# Substitutions in a minibinder against the Rof antiterminator

The site considered here, on the Rof transcriptional antiterminator from Cocleimonas, interleaves charged side chains with nonpolar ones. A binder must cover the nonpolar surface without stripping water from charges it cannot pair. The candidate is a helical minibinder of 93 residues. None of these binders has been made or assayed, so all structures and binding effects are predictions.

Target sequence: MTYNPIQCQLYDYIEIACLRHYKLSIKLLDGSEIQGRAETTRIADKQEFLLISTEVASDINQDITQIRLDKIKSITALDRHAEFSTVEIN

Starting binder sequence: SRKKIAIKIVETFISILEKNRDTISQDELLFIFRIINRLLGRNPKIPGLGRLKSILEDPEYSREEKVNAFLAYLNHARSKLEEMEAEEEAANQ

On the target, a helical face presents Cys8, Gln9, Tyr11, Asp12, Glu15, Ile16 and Leu19. Beside it are strand residues Ile43 and Glu48 and loop residues including Ile6, Asp45 and Lys46. All substitutions are in the binder, and each round modifies the parent sequence, meaning the best design up to that point.

## Round 1: Arg51Trp, Glu65Trp, Tyr73Ile

Against the target, this variant is predicted to perform far worse than the parent sequence, and no reliable complex emerges. In the parent, Arg51 on helix 3 hydrogen-bonds to the backbone of target Ile6, packs against Tyr11 and forms a salt bridge with Glu48. On helix 4, Glu65 pairs with target Lys46, while Tyr73 grazes Cys8. Tryptophan can preserve neither salt bridge, a likely cause of the loss.

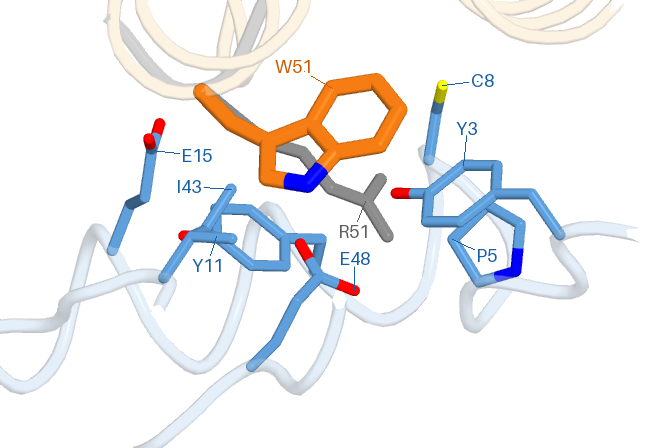
Arg51Trp overlaid on the parent's pose near target Tyr11 and Glu48, with the old side chain gray, the new one orange and target residues blue. Each close-up shows one of several predicted models, with close polar atoms joined by dashes; the description keeps to bonds found in a majority of the models.

## Round 2: Pro47Arg, Arg51Phe, Ala69Phe

The predicted outcome of these substitutions is a large loss of engagement, leaving the binder's placement uncertain. Loop residue Pro47 rests against target Asp12 and Glu15, and Ala69 on helix 4 makes no consistent contact. An arginine at 47 might suit those acids, but any benefit is apparently outweighed. Phenylalanine at 51 can supply neither the charge nor the hydrogen bond of the original arginine.

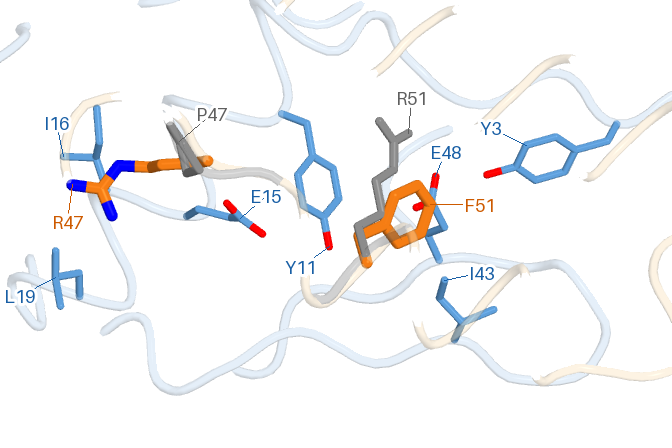
Arg51Phe and Pro47Arg overlaid on the parent's pose, with target Tyr11, Glu15, Ile16 and Glu48.

## Round 3: Glu65Thr, Ala69Val, Tyr73Val

Due to these substitutions, the modelled interaction is severely undermined, and no binding mode is well defined. Threonine cannot reproduce the salt bridge from Glu65 to target Lys46. All three new residues are also β-branched, a shape that helices accommodate poorly, so helix 4 itself may suffer.

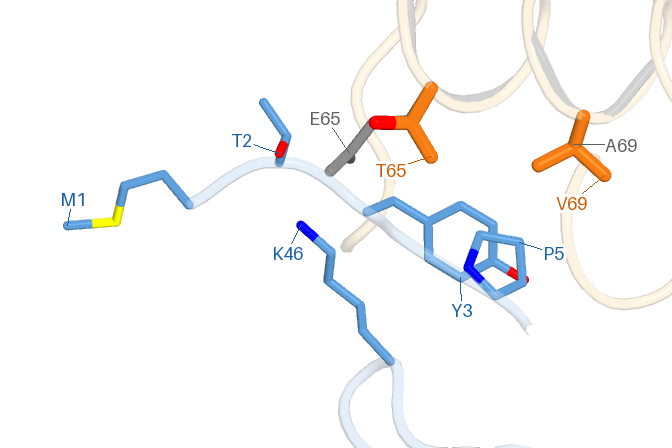
Glu65Thr and Ala69Val overlaid on the parent's pose, with target Tyr3, Pro5 and Lys46.

## Round 4: Ala72Arg, Tyr73His

This variant is predicted to perform on par with the parent sequence and is not retained. Both helix 4 positions originally just brush target Cys8. Arg72 now lightly touches Pro5 as well, and His73 packs more fully against Cys8. These peripheral contacts seem to offer little net gain.

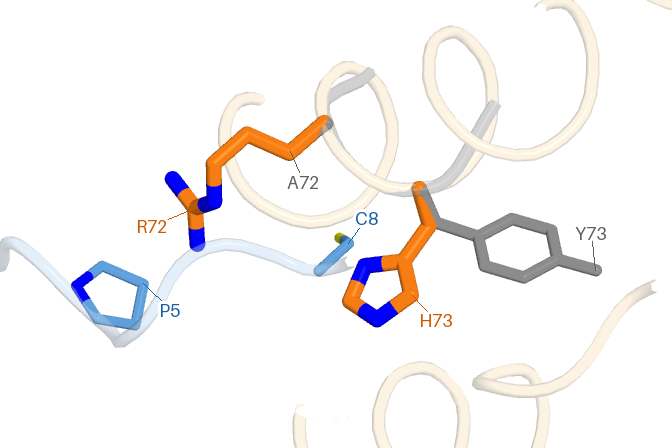
Ala72Arg and Tyr73His beside target Pro5 and Cys8.

## Round 5: Arg51Glu, Glu60Gln

The computed outcome of this pair is a large loss, with no dependable docked structure. Glutamate at 51 would face target Glu48 with a like charge, replacing attraction with repulsion. Loop residue Glu60, which lies against target Lys46, also loses its charge. The reversal at 51 is the likelier cause, although the two are not separated.

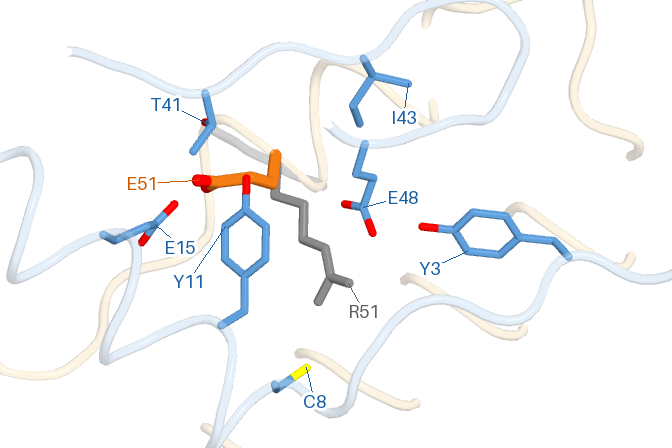
Arg51Glu overlaid on the parent's pose near target Tyr11, Glu15 and Glu48.

## Round 6: Pro47Ala, Ile55Met, Ala72Val

With these substitutions, the predicted interaction is greatly weakened and its geometry is unresolved. Alanine offers less surface than proline to target Asp12 and Glu15. Methionine replaces the helix 3 isoleucine that packs against target Ile43, and valine adds branching near Cys8. Poorer packing is plausible, but no single substitution can be blamed.

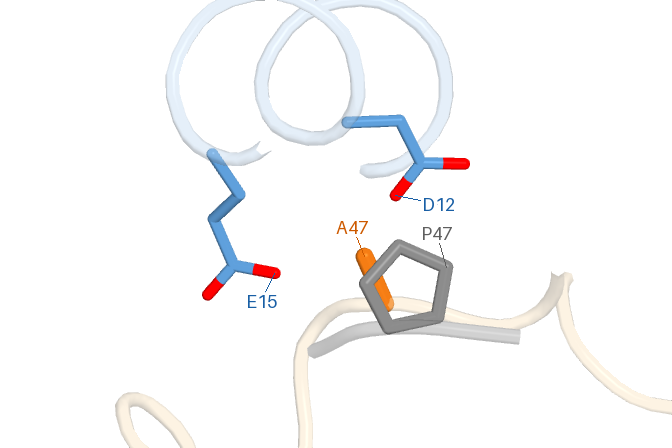
Pro47Ala overlaid on the parent's pose beside target Asp12 and Glu15.

## Round 7: Gly50Pro, Ser62Asp

Against the target, this variant is predicted to perform better than the parent sequence. Neither original residue has a persistent target contact. Pro50, near the start of helix 3, now grazes target Glu15, while loop residue Asp62 still makes none.

So small a change in contacts hardly explains the gain. Proline may stiffen the backbone next to Arg51, and aspartate may stabilize the beginning of helix 4. Both substitutions are carried forward.

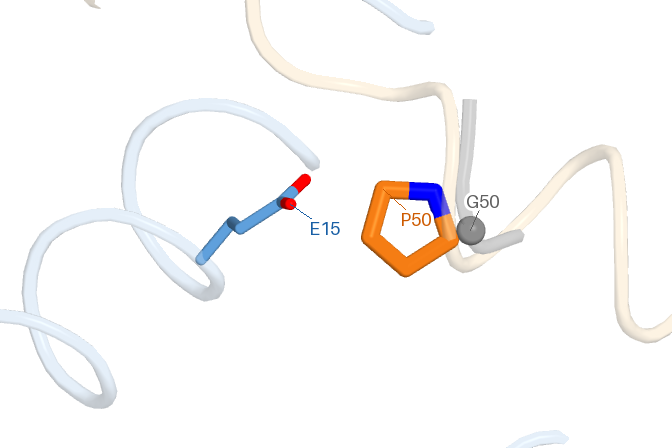
Gly50Pro beside target Glu15.

## Round 8: Lys3Leu, Tyr73Phe

The predicted outcome for engagement is a large loss, and the complex cannot be modelled with confidence. Lys3, on helix 1, has no regular contact with the target. Tyr73 only skims target Cys8, and phenylalanine removes just its hydroxyl. The contacts do not account for this result.

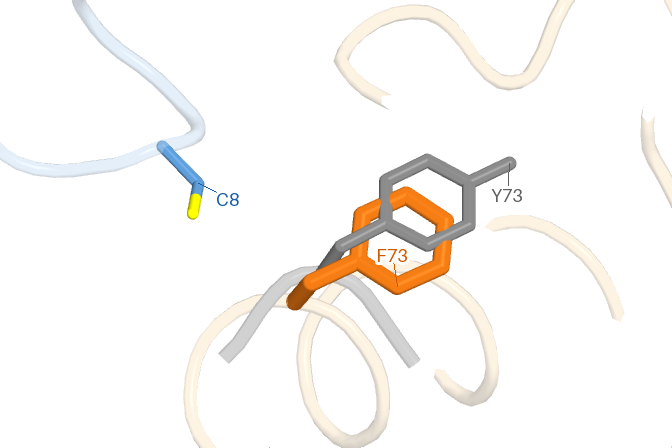
Tyr73Phe near target Cys8.

## Round 9: Ser54Ile, Glu60Asp, Ala72Glu

Due to these substitutions, the computed interaction is badly undermined, with no trustworthy placement. In the parent, Ser54 on helix 3 packs against target Ile43, and Glu60 lies along Lys46, close to the like charge of Asp45. The shorter aspartate may fit this position less well. Glu72 also adds an acid near target Cys8 on a largely acidic surface, but the individual effects are unknown.

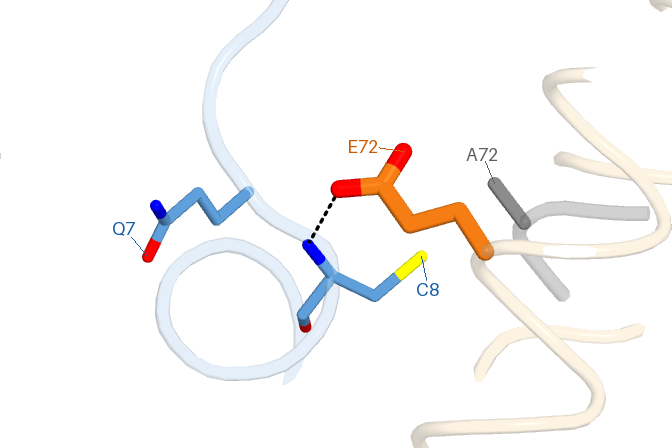
Ala72Glu near target Gln7 and Cys8.

## Round 10: Arg51Gly, Glu60His, Tyr61Trp

This variant is expected to bind far worse than the parent sequence, and its orientation on the target is uncertain. Glycine removes the side chain that reaches target Ile6, Tyr11 and Glu48. Histidine removes the negative charge beside target Lys46, and tryptophan enlarges the loop residue that packs against Ile43 and Lys46. Both parts of the interface are probably disturbed.

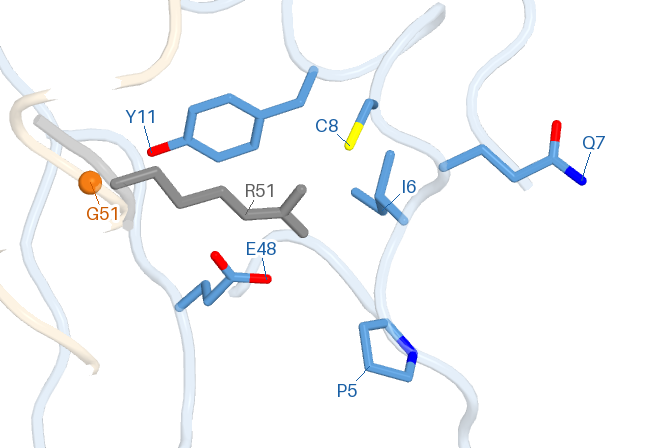
Arg51Gly overlaid on the parent's pose, with target Ile6, Tyr11 and Glu48.

## Round 11: Glu65Asp, His76Met

The modelled outcome of this pair is a large loss, without a credible bound arrangement. His76 on helix 4 packs against target Cys8, Gln9 and Asp12 and hydrogen-bonds to Asp12, a bond methionine cannot make. Aspartate at 65 keeps the charge but may be too short to pair well with target Lys46.

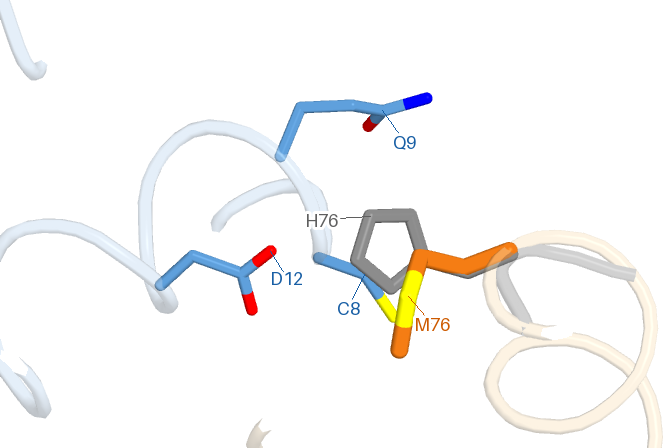
His76Met overlaid on the parent's pose beside target Cys8, Gln9 and Asp12.

## Round 12: Pro47Arg, Arg51Ile, Ala72Tyr

These substitutions are predicted to undermine the interaction severely, and no clear complex results. Isoleucine at 51 is nonpolar and cannot satisfy target Glu48 or the Ile6 backbone. As in round 2, an arginine near target Asp12 and Glu15 does not compensate. The effect of the bulkier residue at 72, near Cys8, cannot be distinguished.

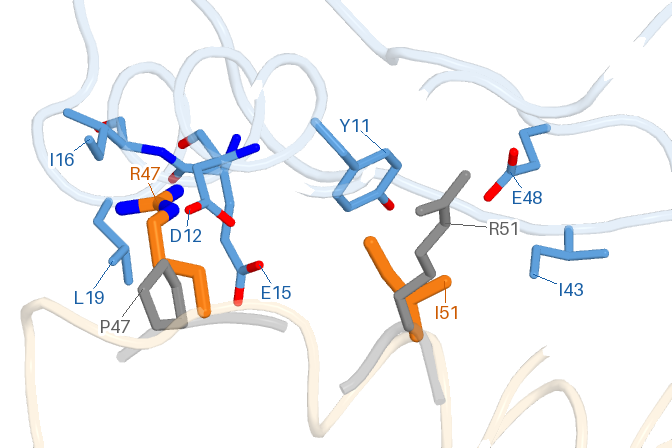
Arg51Ile and Pro47Arg overlaid on the parent's pose, with target Tyr11, Asp12, Glu15 and Glu48.

## Round 13: Arg51Gln, Ile55Lys, Tyr61Glu

Against the target, this variant is predicted to perform far worse than the parent sequence, with no convincing fit. Glutamine can donate hydrogen bonds but lacks arginine's reach and its charge for target Glu48. Lys55 and Glu61 place charges where the starting design covers target Ile43 with isoleucine and an aromatic ring, which probably adds to the loss.

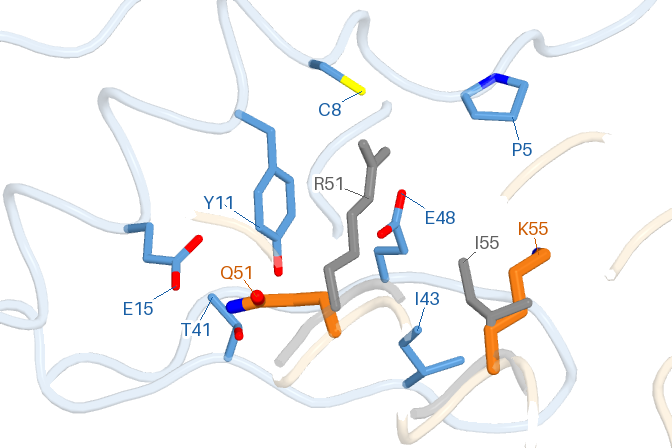
Arg51Gln and Ile55Lys overlaid on the parent's pose near target Tyr11, Ile43 and Glu48.

## Round 14: Lys3Leu, Pro47Leu, Tyr73Phe

The predicted outcome of these substitutions is a large improvement in engagement. Leu47 keeps proline's contacts with target Asp12 and Glu15 and extends to Ile16. Leu3 has no lasting target contact, and Phe73 touches Cys8 as lightly as tyrosine does.

Round 8 applies Lys3Leu and Tyr73Phe to the same parent with a large predicted loss, so Pro47Leu makes the difference in this background. Leucine probably succeeds by burying the nonpolar surface of Ile16, for which short alanine and charged arginine are less suited. All three substitutions are carried forward.

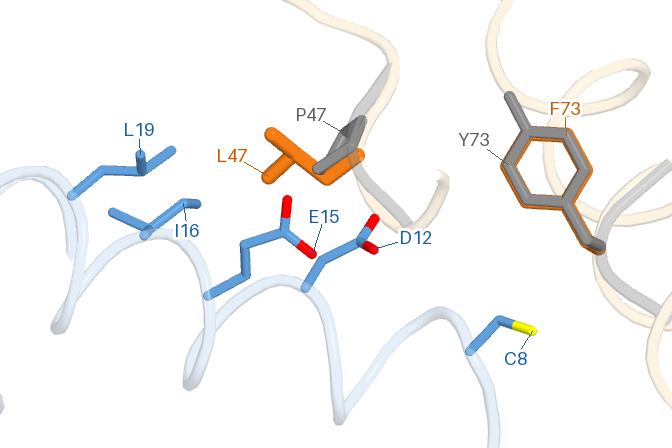
Pro47Leu and Tyr73Phe with target Cys8, Asp12, Glu15 and Ile16.

## Round 15: Arg51His, Asp58Ser, His76Ile

Due to these substitutions, the modelled interaction is sharply weakened, and the binder has no settled position. Histidine is shorter than arginine and mostly neutral, a poor partner for target Glu48. Isoleucine at 76 cannot hydrogen-bond to target Asp12. These losses probably matter more than the change to loop residue Asp58, which only grazes target Ile43.

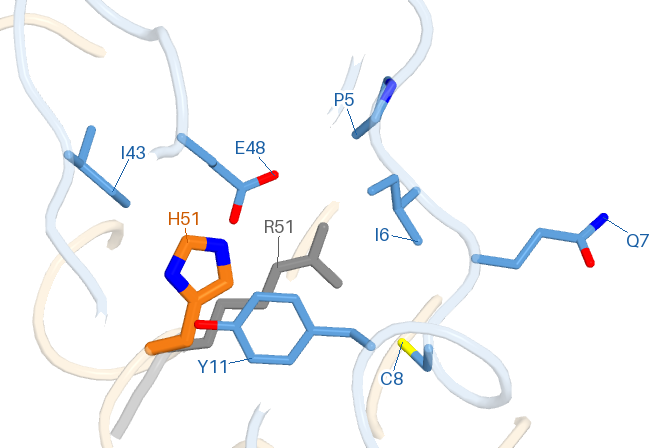
Arg51His overlaid on the parent's pose near target Ile6, Tyr11 and Glu48.

## Round 16: Tyr61Asp, His76Tyr

This variant is predicted to perform far worse than the parent sequence and yields no reliable docking. Aspartate removes the ring that covers target Ile43 and Lys46. Tyrosine at 76 can still donate a hydrogen bond, but from farther out than histidine, so it may fit poorly against target Cys8, Gln9 and Asp12.

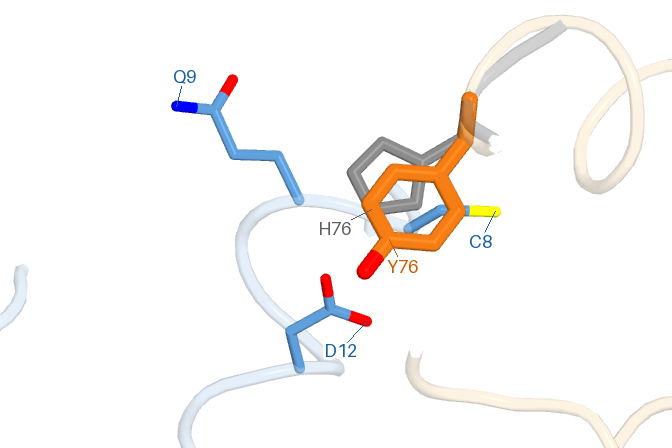
His76Tyr overlaid on the parent's pose beside target Cys8, Gln9 and Asp12.

## Round 17: Arg51Phe, Ser54Ile

The computed outcome of this pair is a large loss, and the bound geometry is again doubtful. Phenylalanine could pack against target Tyr11 but gives up the polar bonds to Ile6 and Glu48. Isoleucine enlarges a residue that, in this parent, has only marginal contact with target Ile43. The missing arginine is the likelier cause.

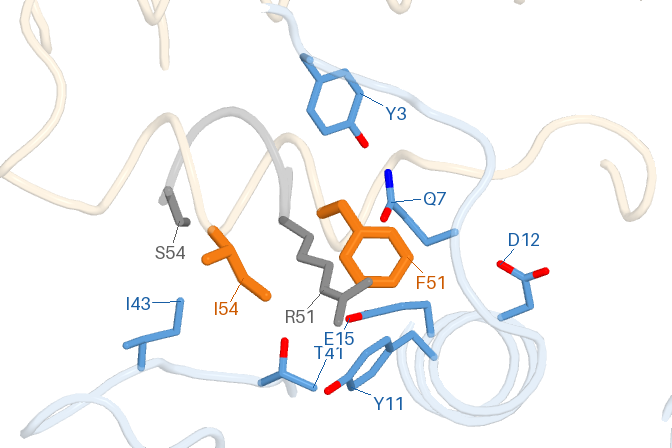
Arg51Phe and Ser54Ile with target Tyr11, Glu15 and Ile43.

## Round 18: Val10Leu, Ser54Ile, Phe73Tyr

With these substitutions, the predicted interaction is weakened, although the complex remains defined. Ile54 packs against target Ile43 where serine only brushes it. Position 10 on helix 1 makes no steady contact before or after, and position 73 still skims target Cys8.

The contacts do not explain the decline, and the variant is not retained. However, the survival of a defined complex with Ile54 points to Arg51Phe as the main problem in round 17.

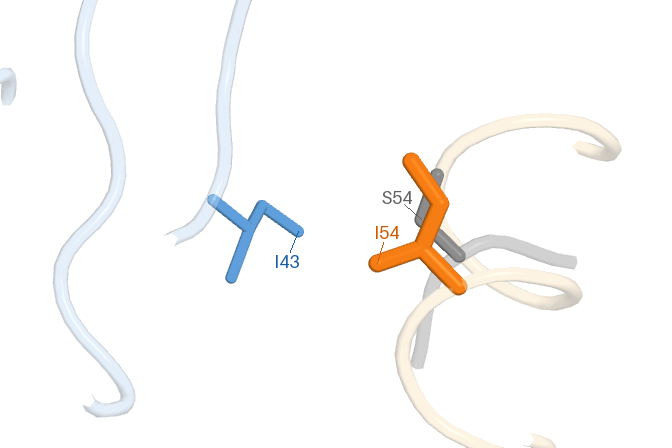
Ser54Ile beside target Ile43.

## The resulting binder

The best design comes from round 14 and combines Lys3Leu, Pro47Leu, Gly50Pro, Ser62Asp and Tyr73Phe. It is predicted to bind far better than the starting design, through a confidently modelled interface.

Final binder sequence: SRLKIAIKIVETFISILEKNRDTISQDELLFIFRIINRLLGRNPKILGLPRLKSILEDPEYDREEKVNAFLAFLNHARSKLEEMEAEEEAANQ

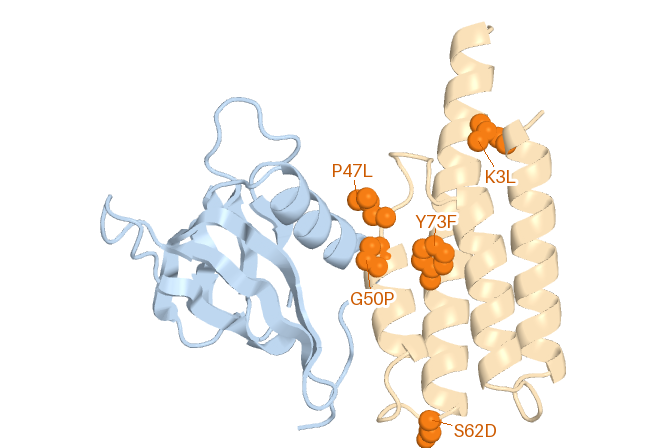
The final complex, with the target pale blue, the binder pale orange and side chains that differ from the start shown as orange spheres.

## What this target asks of a binder

The predictions favor arginine at binder position 51, where one long, positive side chain engages target Ile6, Tyr11 and Glu48. Every variant replacing it fares far worse, though each also carries other substitutions. At position 47 they favor leucine, a nonpolar residue long enough to reach target Ile16. Next to it, the backbone of binder Gly48 hydrogen-bonds to target Glu15.

On less direct evidence, they favor histidine at 76 to bond with target Asp12, tyrosine at 61 to cover Ile43 and Lys46, and glutamates at 60 and 65 around Lys46. Binder Pro50 and Asp62 help as a pair, perhaps by steadying the fold.

The predictions argue against removing or shortening these polar partners, placing an acid opposite target Glu48, or putting charges over Ile43. Closer packing against target Cys8 or Ile43 brings no predicted gain in the combinations tried. The favored binder preserves its salt bridges and hydrogen bonds while extending nonpolar contact toward Ile16.